# Editing a minibinder against a bacterial ribonuclease P protein

The target is the protein component of bacterial ribonuclease P.

Target sequence: MSTDRNKTFGKKEHLCKLTLIEQLFGGGAKAMTAWPMRMVFLLVDKKDEQAPSVQVLISVSKRYFKHAVKRNRVKRQIREAFRHQKQELETCMQNYVGKQLLVAFVWQTEQLQPSKLVSTKMTKLLDRLVDNIKEMQSETVMKESSL

Starting minibinder: SPSRLVRRLLRILDRIQKRFHKASDRIGGGFEELLDEYGDGNEEIQAEQERFVDAMERVNLVIDAIEEWLEAQE

Computed backbone of the complex, before any changes:
């Protein structure tokens, strides 16, 4: 049985993942927790006008689940929660011209959790994230308008 | 034998890690209960939760490093 995990993705997506990791963990990122999920994020300047406004990494460590099946199940839960709830964040970032948001969701427990719990925690994290982005945007506008 | 000693140390480390993760779940859950009671926007509780999560991650990194070194000795 063959998996086609990497056949349809080009080197641009792969390089974006490596760059995302280096930027998020090179310092300066903020972190927030809605246990058992931690969100790490960093606002950066777009280097490419075609770059997406929001890039997401989902991390589930082998320290929590030795079997990849369980790690992938948790990753799917997080990905689906984000997909269903990301709209306000994406709108916020589209209005923040020239900026890109880098986000990682990091799992923090050996326990599998129901999708409802994951969804509830995602709501808490994304609400706090949107508030933070709007605050950062307001500060940037004030600085630029102080001519 | 060195191989047997390494395997024994890895078992001990696994038990320590599992106990640490259980304790971390209880503390992390406790912070969520505090946020539920005093409001999810309570910045003082959020800040203390982040201090705890930062400390937990540092301990996890140390455990991971010891495990990797021991596995290389097998």
């Amino acid at each position: 049985m063959s998996t086609d995990r990497n056949k349809t993705f080009g080197k641009k997506e792969h390089l974006c993942k490596l760059t995302l990791i280096e930027q998020l963990f090179g310092g300066g990122a903020k972190a927030m927790t809605a246990w058992p999920m931690r969100m790490v994020f960093l606002l950066v300047d777009k280097k490419d006008e075609q770059a997406p406004s929001v890039q997401v990494l989902i991390s589930v460590s082998k320290r929590y689940f030795k079997h990849a099946v369980k790690r992938n199940r948790v990753k799917r839960q997080i990905r689906e929660a984000f997909r269903h709830q990301k709209q306000e964040l994406e709108t916020c970032m589209q209005n923040y011209v020239g900026k890109q948001l880098l986000v990682a969701f990091v799992w923090q427990t050996e326990q599998l959790q129901p999708s409802k719990l994951v969804s509830t925690k995602m709501t808490k994290l994304l609400d706090r994230l949107v508030d933070n982005i709007k605050e950062m945007q307001s500060e940037t506008v004030m600085k630029e308008s102080s001519l | 034998s060195p191989s047997r000693l390494v395997r024994r140390l890895l078992r001990i480390l696994d038990r320590i890690q599992k106990r640490f993760h259980k304790a971390s779940d209880r503390i992390g859950g406790g912070f969520e209960e505090l946020l539920d009671e005093y409001g999810d926007g309570n910045e003082e509780i959020q800040a203390e939760q982040e201090r705890f999560v930062d400390a937990m991650e540092r301990v996890n990194l140390v455990i991971d490093a010891i495990e990797e070194w021991l596995e290389a000795q097998e």

Every structure and binding outcome here is a computer prediction, not a measurement.

## G29→K/R51→K

The binder's G29, in helix 1, only grazes target W35, while its R51, in helix 2, makes no lasting target contact. Does putting lysine at both positions improve binding?

Result: Yes, predicted binding improves, and this variant becomes the running best.

Binder K29 hydrogen-bonds to target Q111, and position 51 still has no steady partner. Binder D25 also gains a hydrogen bond to target W35, while binder H21 loses one to target E110. The new bonds may explain the gain, but neither edit is tested alone, so neither can take the credit.

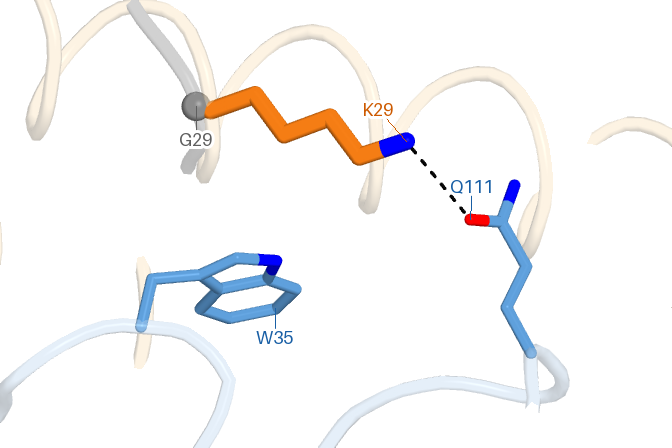
G29→K beside target W35 and Q111, with the old side chain in gray, the new one in orange and target residues in blue. Only one of the repeated predictions is pictured each time, with dashes for its possible hydrogen bonds; the discussion ignores those that don't recur across predictions.

## M56→V

In helix 2, binder M56 rests against target W35 and Q108. Is valine likely to make the binder stickier?

Result: No, it is predicted to be far less sticky, so methionine stays.

The variant cannot be placed reliably on the target. Valine is short and branched, so it probably cannot fill the space methionine reaches, and it is also less suited to a helix.

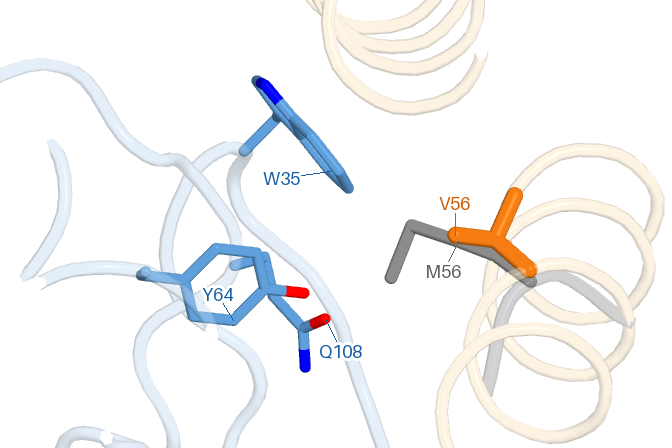
M56→V overlaid on the earlier design's pose, with target W35, Y64 and Q108.

## E50→Y

Binder E50, in helix 2, lies against target M32, hydrogen-bonds to the backbone and side chain of target T33, and forms a salt bridge with target R38. Should tyrosine here be considered a downgrade from the running best?

Result: Yes, a large predicted downgrade, and the edit is dropped.

No dependable binding arrangement emerges. Tyrosine is bulky and uncharged, and its hydroxyl is probably a poor substitute for a carboxylate that serves several partners at once.

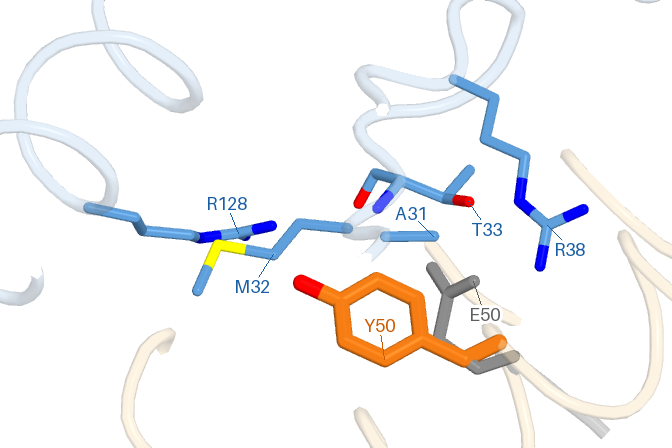
E50→Y overlaid on the earlier design's pose, with target A31, M32, T33, R38 and R128.

## N60→E

Further along helix 2, binder N60 leans on target R63 and hydrogen-bonds to target Y64. How does glutamate rate as a replacement?

Result: Very harmful to predicted binding, so asparagine stays.

An acid near an arginine looks attractive, yet the binder's placement becomes uncertain. Glutamate is longer than asparagine and lacks its hydrogen-bond donor, and either difference could spoil the fit.

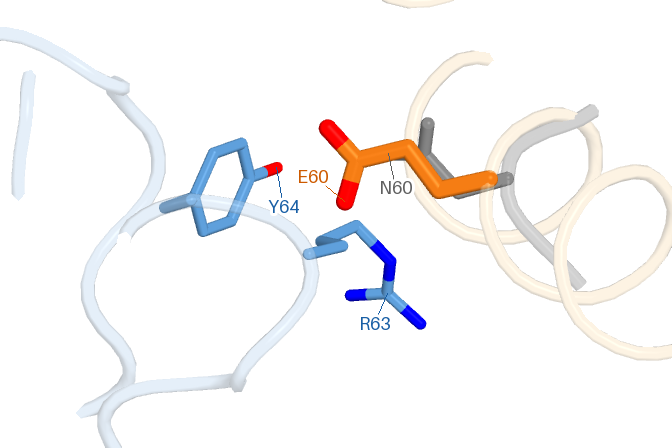
N60→E overlaid on the earlier design's pose, with target R63 and Y64.

## E74→L

E74 ends the binder chain, in a loop with no stable target contact. Could leucine here boost binding?

Result: Yes, it boosts predicted binding and joins the running best.

The leucine finds no steady partner either, so the contacts do not explain the gain.

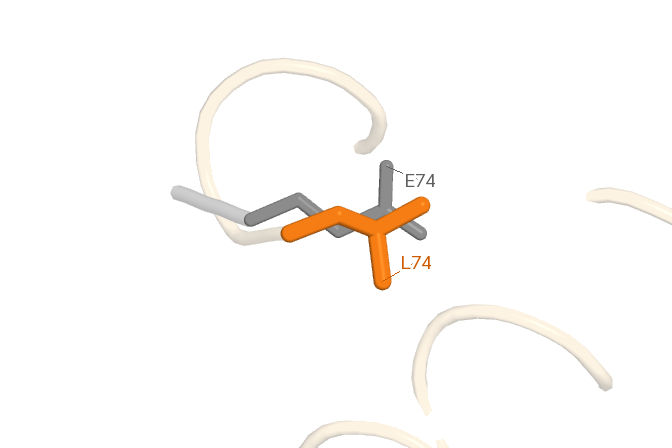
E74→L, with no target residue near enough to be drawn.

## Q17→R

Binder Q17, in helix 1, brushes target R63. Does an arginine at this position improve binding?

Result: Yes, modelled binding improves, and the edit is carried forward.

Binder R17 puts a positive charge close to the positive target R63, and binder E57 loses its hydrogen bond to target Q108. Both changes would ordinarily look unfavorable, leaving the improvement unexplained.

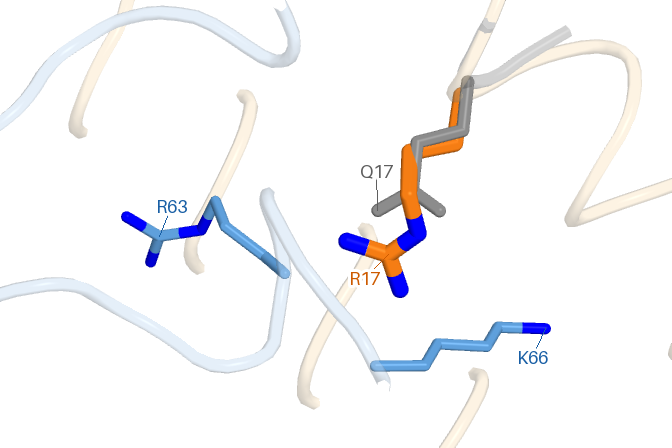
Q17→R with target R63 and K66.

## Q49→N

In helix 2, binder Q49 sits against target T33. Is asparagine likely to make the binder stickier?

Result: No, it is expected to be much less sticky, and glutamine is kept.

The prediction yields no trustworthy complex. Asparagine has the same amide on a side chain one carbon shorter, which suggests that reach matters here, though its weaker preference for helices may contribute.

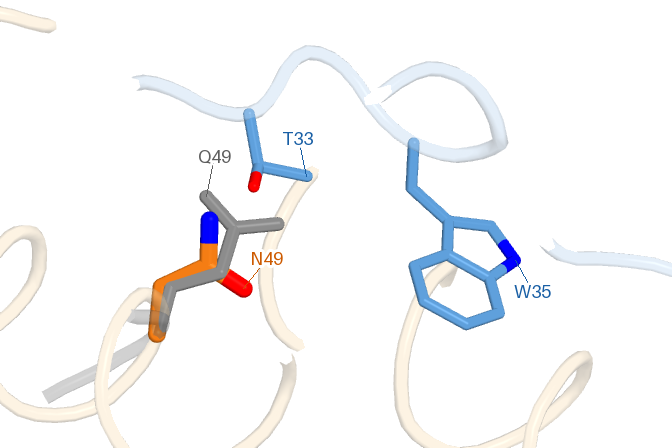
Q49→N overlaid on the earlier design's pose, with target T33 and W35.

## G28→S

Binder G28, in helix 1, makes only glancing contact with target W35. Would serine be a downgrade from the running best?

Result: Yes, a steep computed downgrade, so glycine stays.

How this variant would dock is unclear. Glycine may let the helix approach the target so closely that even a small side chain gets in the way.

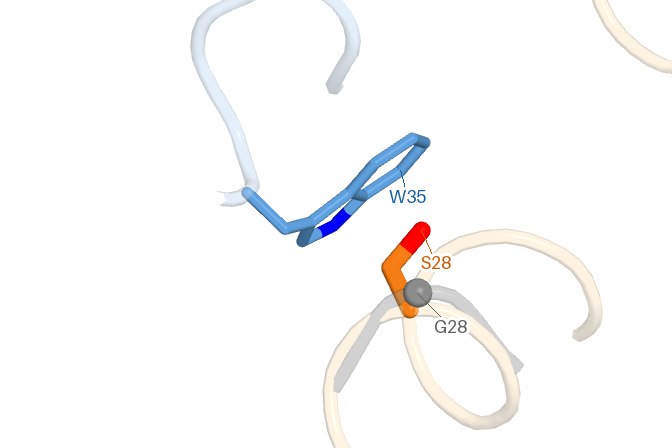
G28→S overlaid on the earlier design's pose, with target W35.

## D54→I

Binder D54, in helix 2, forms a salt bridge with target R38. How should we rate a change to isoleucine?

Result: Strongly harmful in the prediction, and the edit is set aside.

The binder adopts a different pose, where its I54 just skims target F25 and R38. A hydrocarbon side chain cannot pair with arginine's charge, so the lost salt bridge is a likely cause.

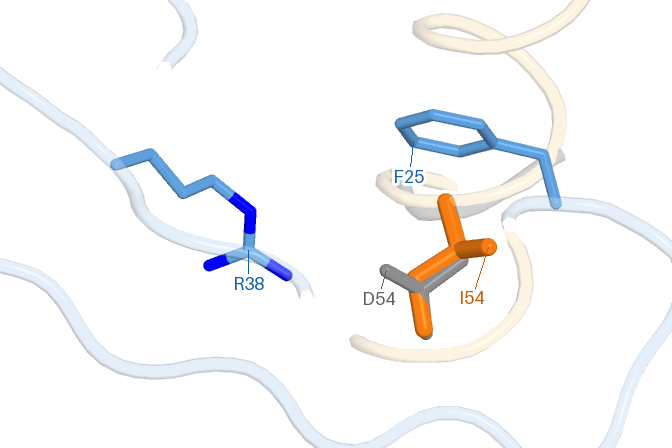
D54→I with target F25 and R38, the old binder overlaid on the new pose.

## E32→R

From helix 1, binder E32 nestles against target A34 and W35, hydrogen-bonds to that tryptophan's backbone, and forms a salt bridge with target K121. Could arginine strengthen binding?

Result: No, it sharply reduces predicted binding, so glutamate remains.

The binder shifts, leaving its R32 without a lasting contact. Reversing the charge probably turns attraction to target K121 into repulsion while also sacrificing the backbone hydrogen bond.

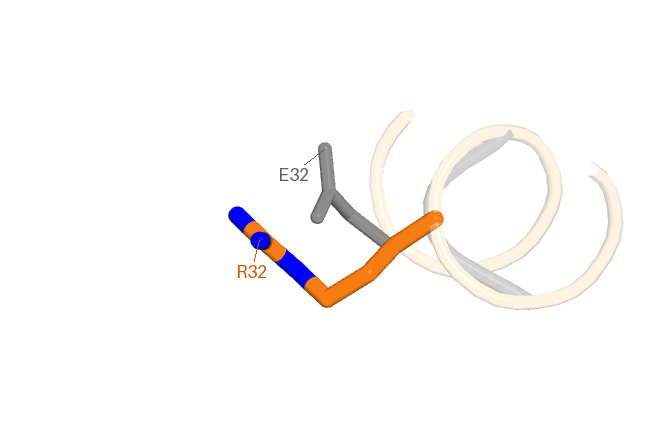
E32→R, with the old binder overlaid on the new pose and no target residue near enough to be drawn.

## S24→W

Binder S24, in helix 1, lightly contacts target W35. Does tryptophan here improve binding?

Result: No, it makes modelled binding far worse, and serine is retained.

In the altered pose, binder W24 lies against target R63 instead. The large ring plausibly does not fit the original arrangement, and its new contact seems unable to compensate.

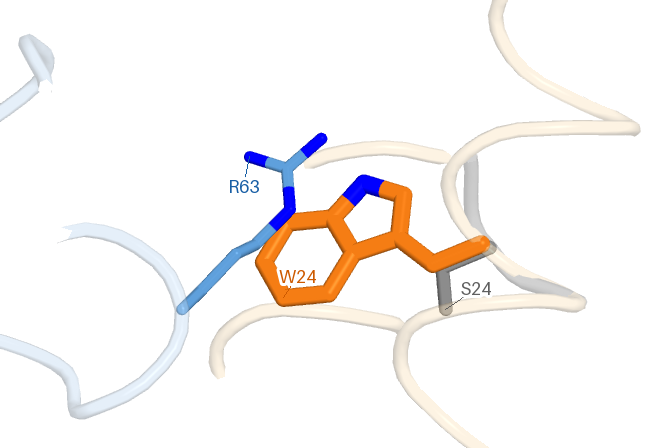
S24→W with target R63, the old binder overlaid on the new pose.

## G28→Y

Back in helix 1 at binder G28, the glycine only just meets target W35. Is tyrosine likely to make the binder stickier?

Result: No, it is predicted to be far less sticky, and the running best stands.

No convincing docked structure appears. With both small serine and large tyrosine faring badly, the simplest inference is that this spot has no room for a side chain.

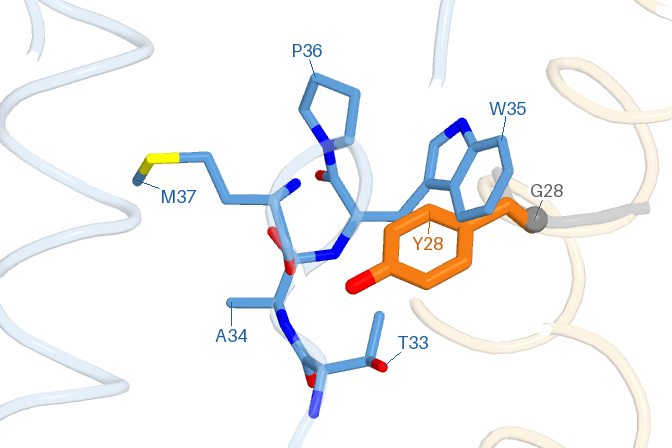
G28→Y overlaid on the earlier design's pose, with target T33, A34, W35, P36 and M37.

## M56→R

Binder M56 reaches from helix 2 to target W35 and Q108. Should arginine here count as a downgrade?

Result: Yes, a severe predicted downgrade, so the edit is discarded.

The binder's position is again unresolved. Arginine has the length that valine lacks, but brings a bulky charged tip. Together, the two variants suggest that this position needs both reach and nonpolar character.

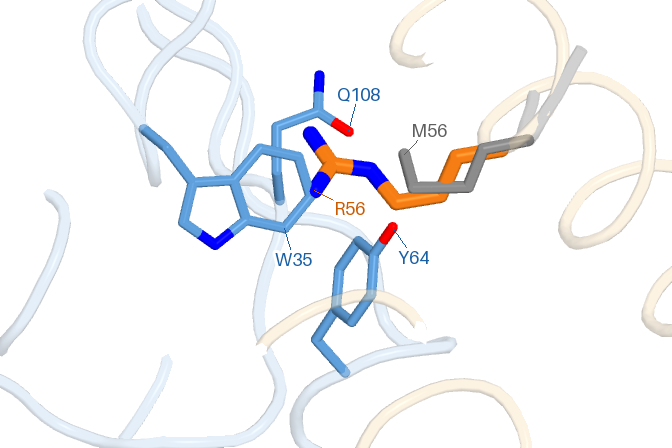
M56→R overlaid on the earlier design's pose, with target W35, Y64 and Q108.

## E43→K

Binder E43, early in helix 2, has no consistent partner on the target. How does a switch to lysine rate?

Result: Beneficial for computed binding, and this variant becomes the running best.

Binder K43 makes no steady contact either. An effect on the binder's own charge balance is possible, but the interface offers no explanation.

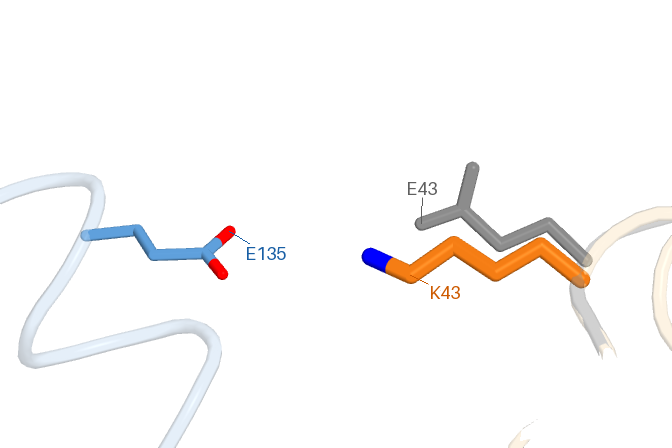
E43→K with target E135.

## D14→R

In helix 1, binder D14 has a faint contact with target K66. Could arginine boost binding?

Result: No, predicted binding stays about level, and the edit is not kept.

Binder R14 has no stable target contact. Reversing the charge changes little, suggesting that the aspartate contributes little to begin with.

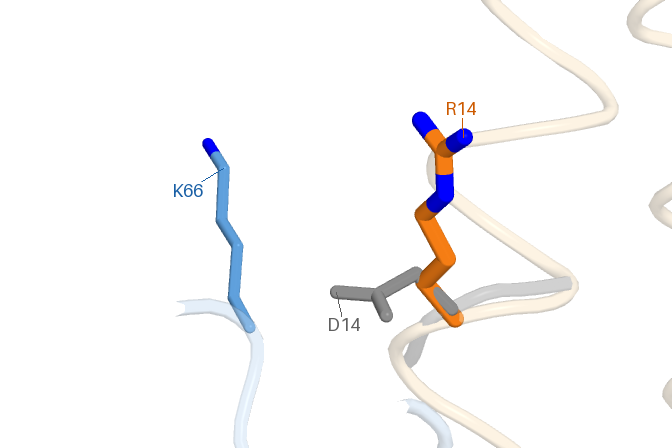
D14→R with target K66.

## D14→Y

The same binder aspartate, at the edge of target K66's reach, now becomes tyrosine. Does that improve binding?

Result: No, it is roughly neutral in the prediction, and aspartate stays.

Binder Y14 also lacks a lasting partner. Acidic, basic and aromatic side chains all fare similarly, as one would expect on the fringe of an interface.

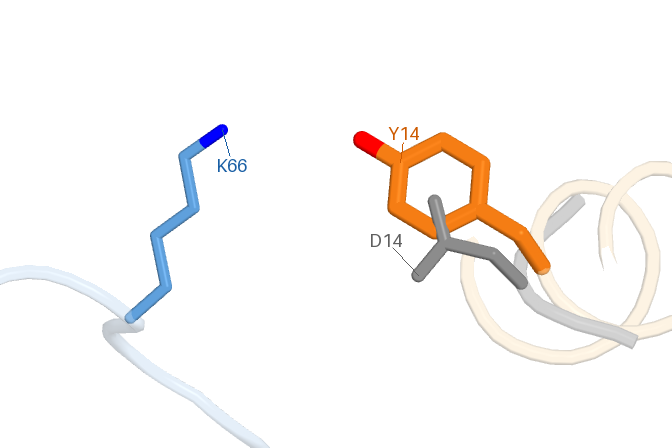
D14→Y with target K66.

## The best design: Q17→R/G29→K/E43→K/R51→K/E74→L

The overall best carries these five edits and ranks far above the starting design in predicted binding, with a confidently modelled interface.

Final sequence: SPSRLVRRLLRILDRIRKRFHKASDRIGKGFEELLDEYGDGNKEIQAEQEKFVDAMERVNLVIDAIEEWLEAQL

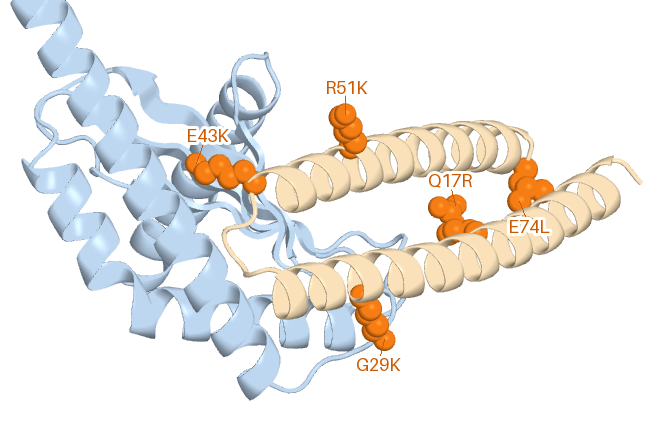
The whole final complex, with the target in pale blue, the binder in pale orange and side chains that differ from the start as orange spheres.

## What this target wants from a binder

The predictions favor a close fit around target W35. Binder F52, V53 and M56 supply the nonpolar surface, with methionine preferred over valine or arginine at position 56. On helix 1, binder G28 and S24 appear to need to stay small.

Around that core, they favor acids facing the target's basic residues. Binder E32 pairs with target K121, and binder E50 and D54 with target R38. The replacement tried at each carries a large predicted cost. In the final complex, binder D36 and D40 also pair with target K124, and binder E57 and D64 with target R63, though these positions are untested.

Polar contacts seem to need the appropriate length and chemistry: binder Q49 against target T33, and binder N60 bonding to target Y64. Binder D25 and K29 add hydrogen bonds to target Q111, and binder H21 is again bonded to target E110 in the final complex.

The predictions argue against crowding target W35, removing the anchoring acids, shortening binder Q49 or making binder N60 acidic. They leave the most room for improvement at positions that begin with little or no target contact, although, as binder G28 and S24 show, a light contact does not always mean a residue is free to change.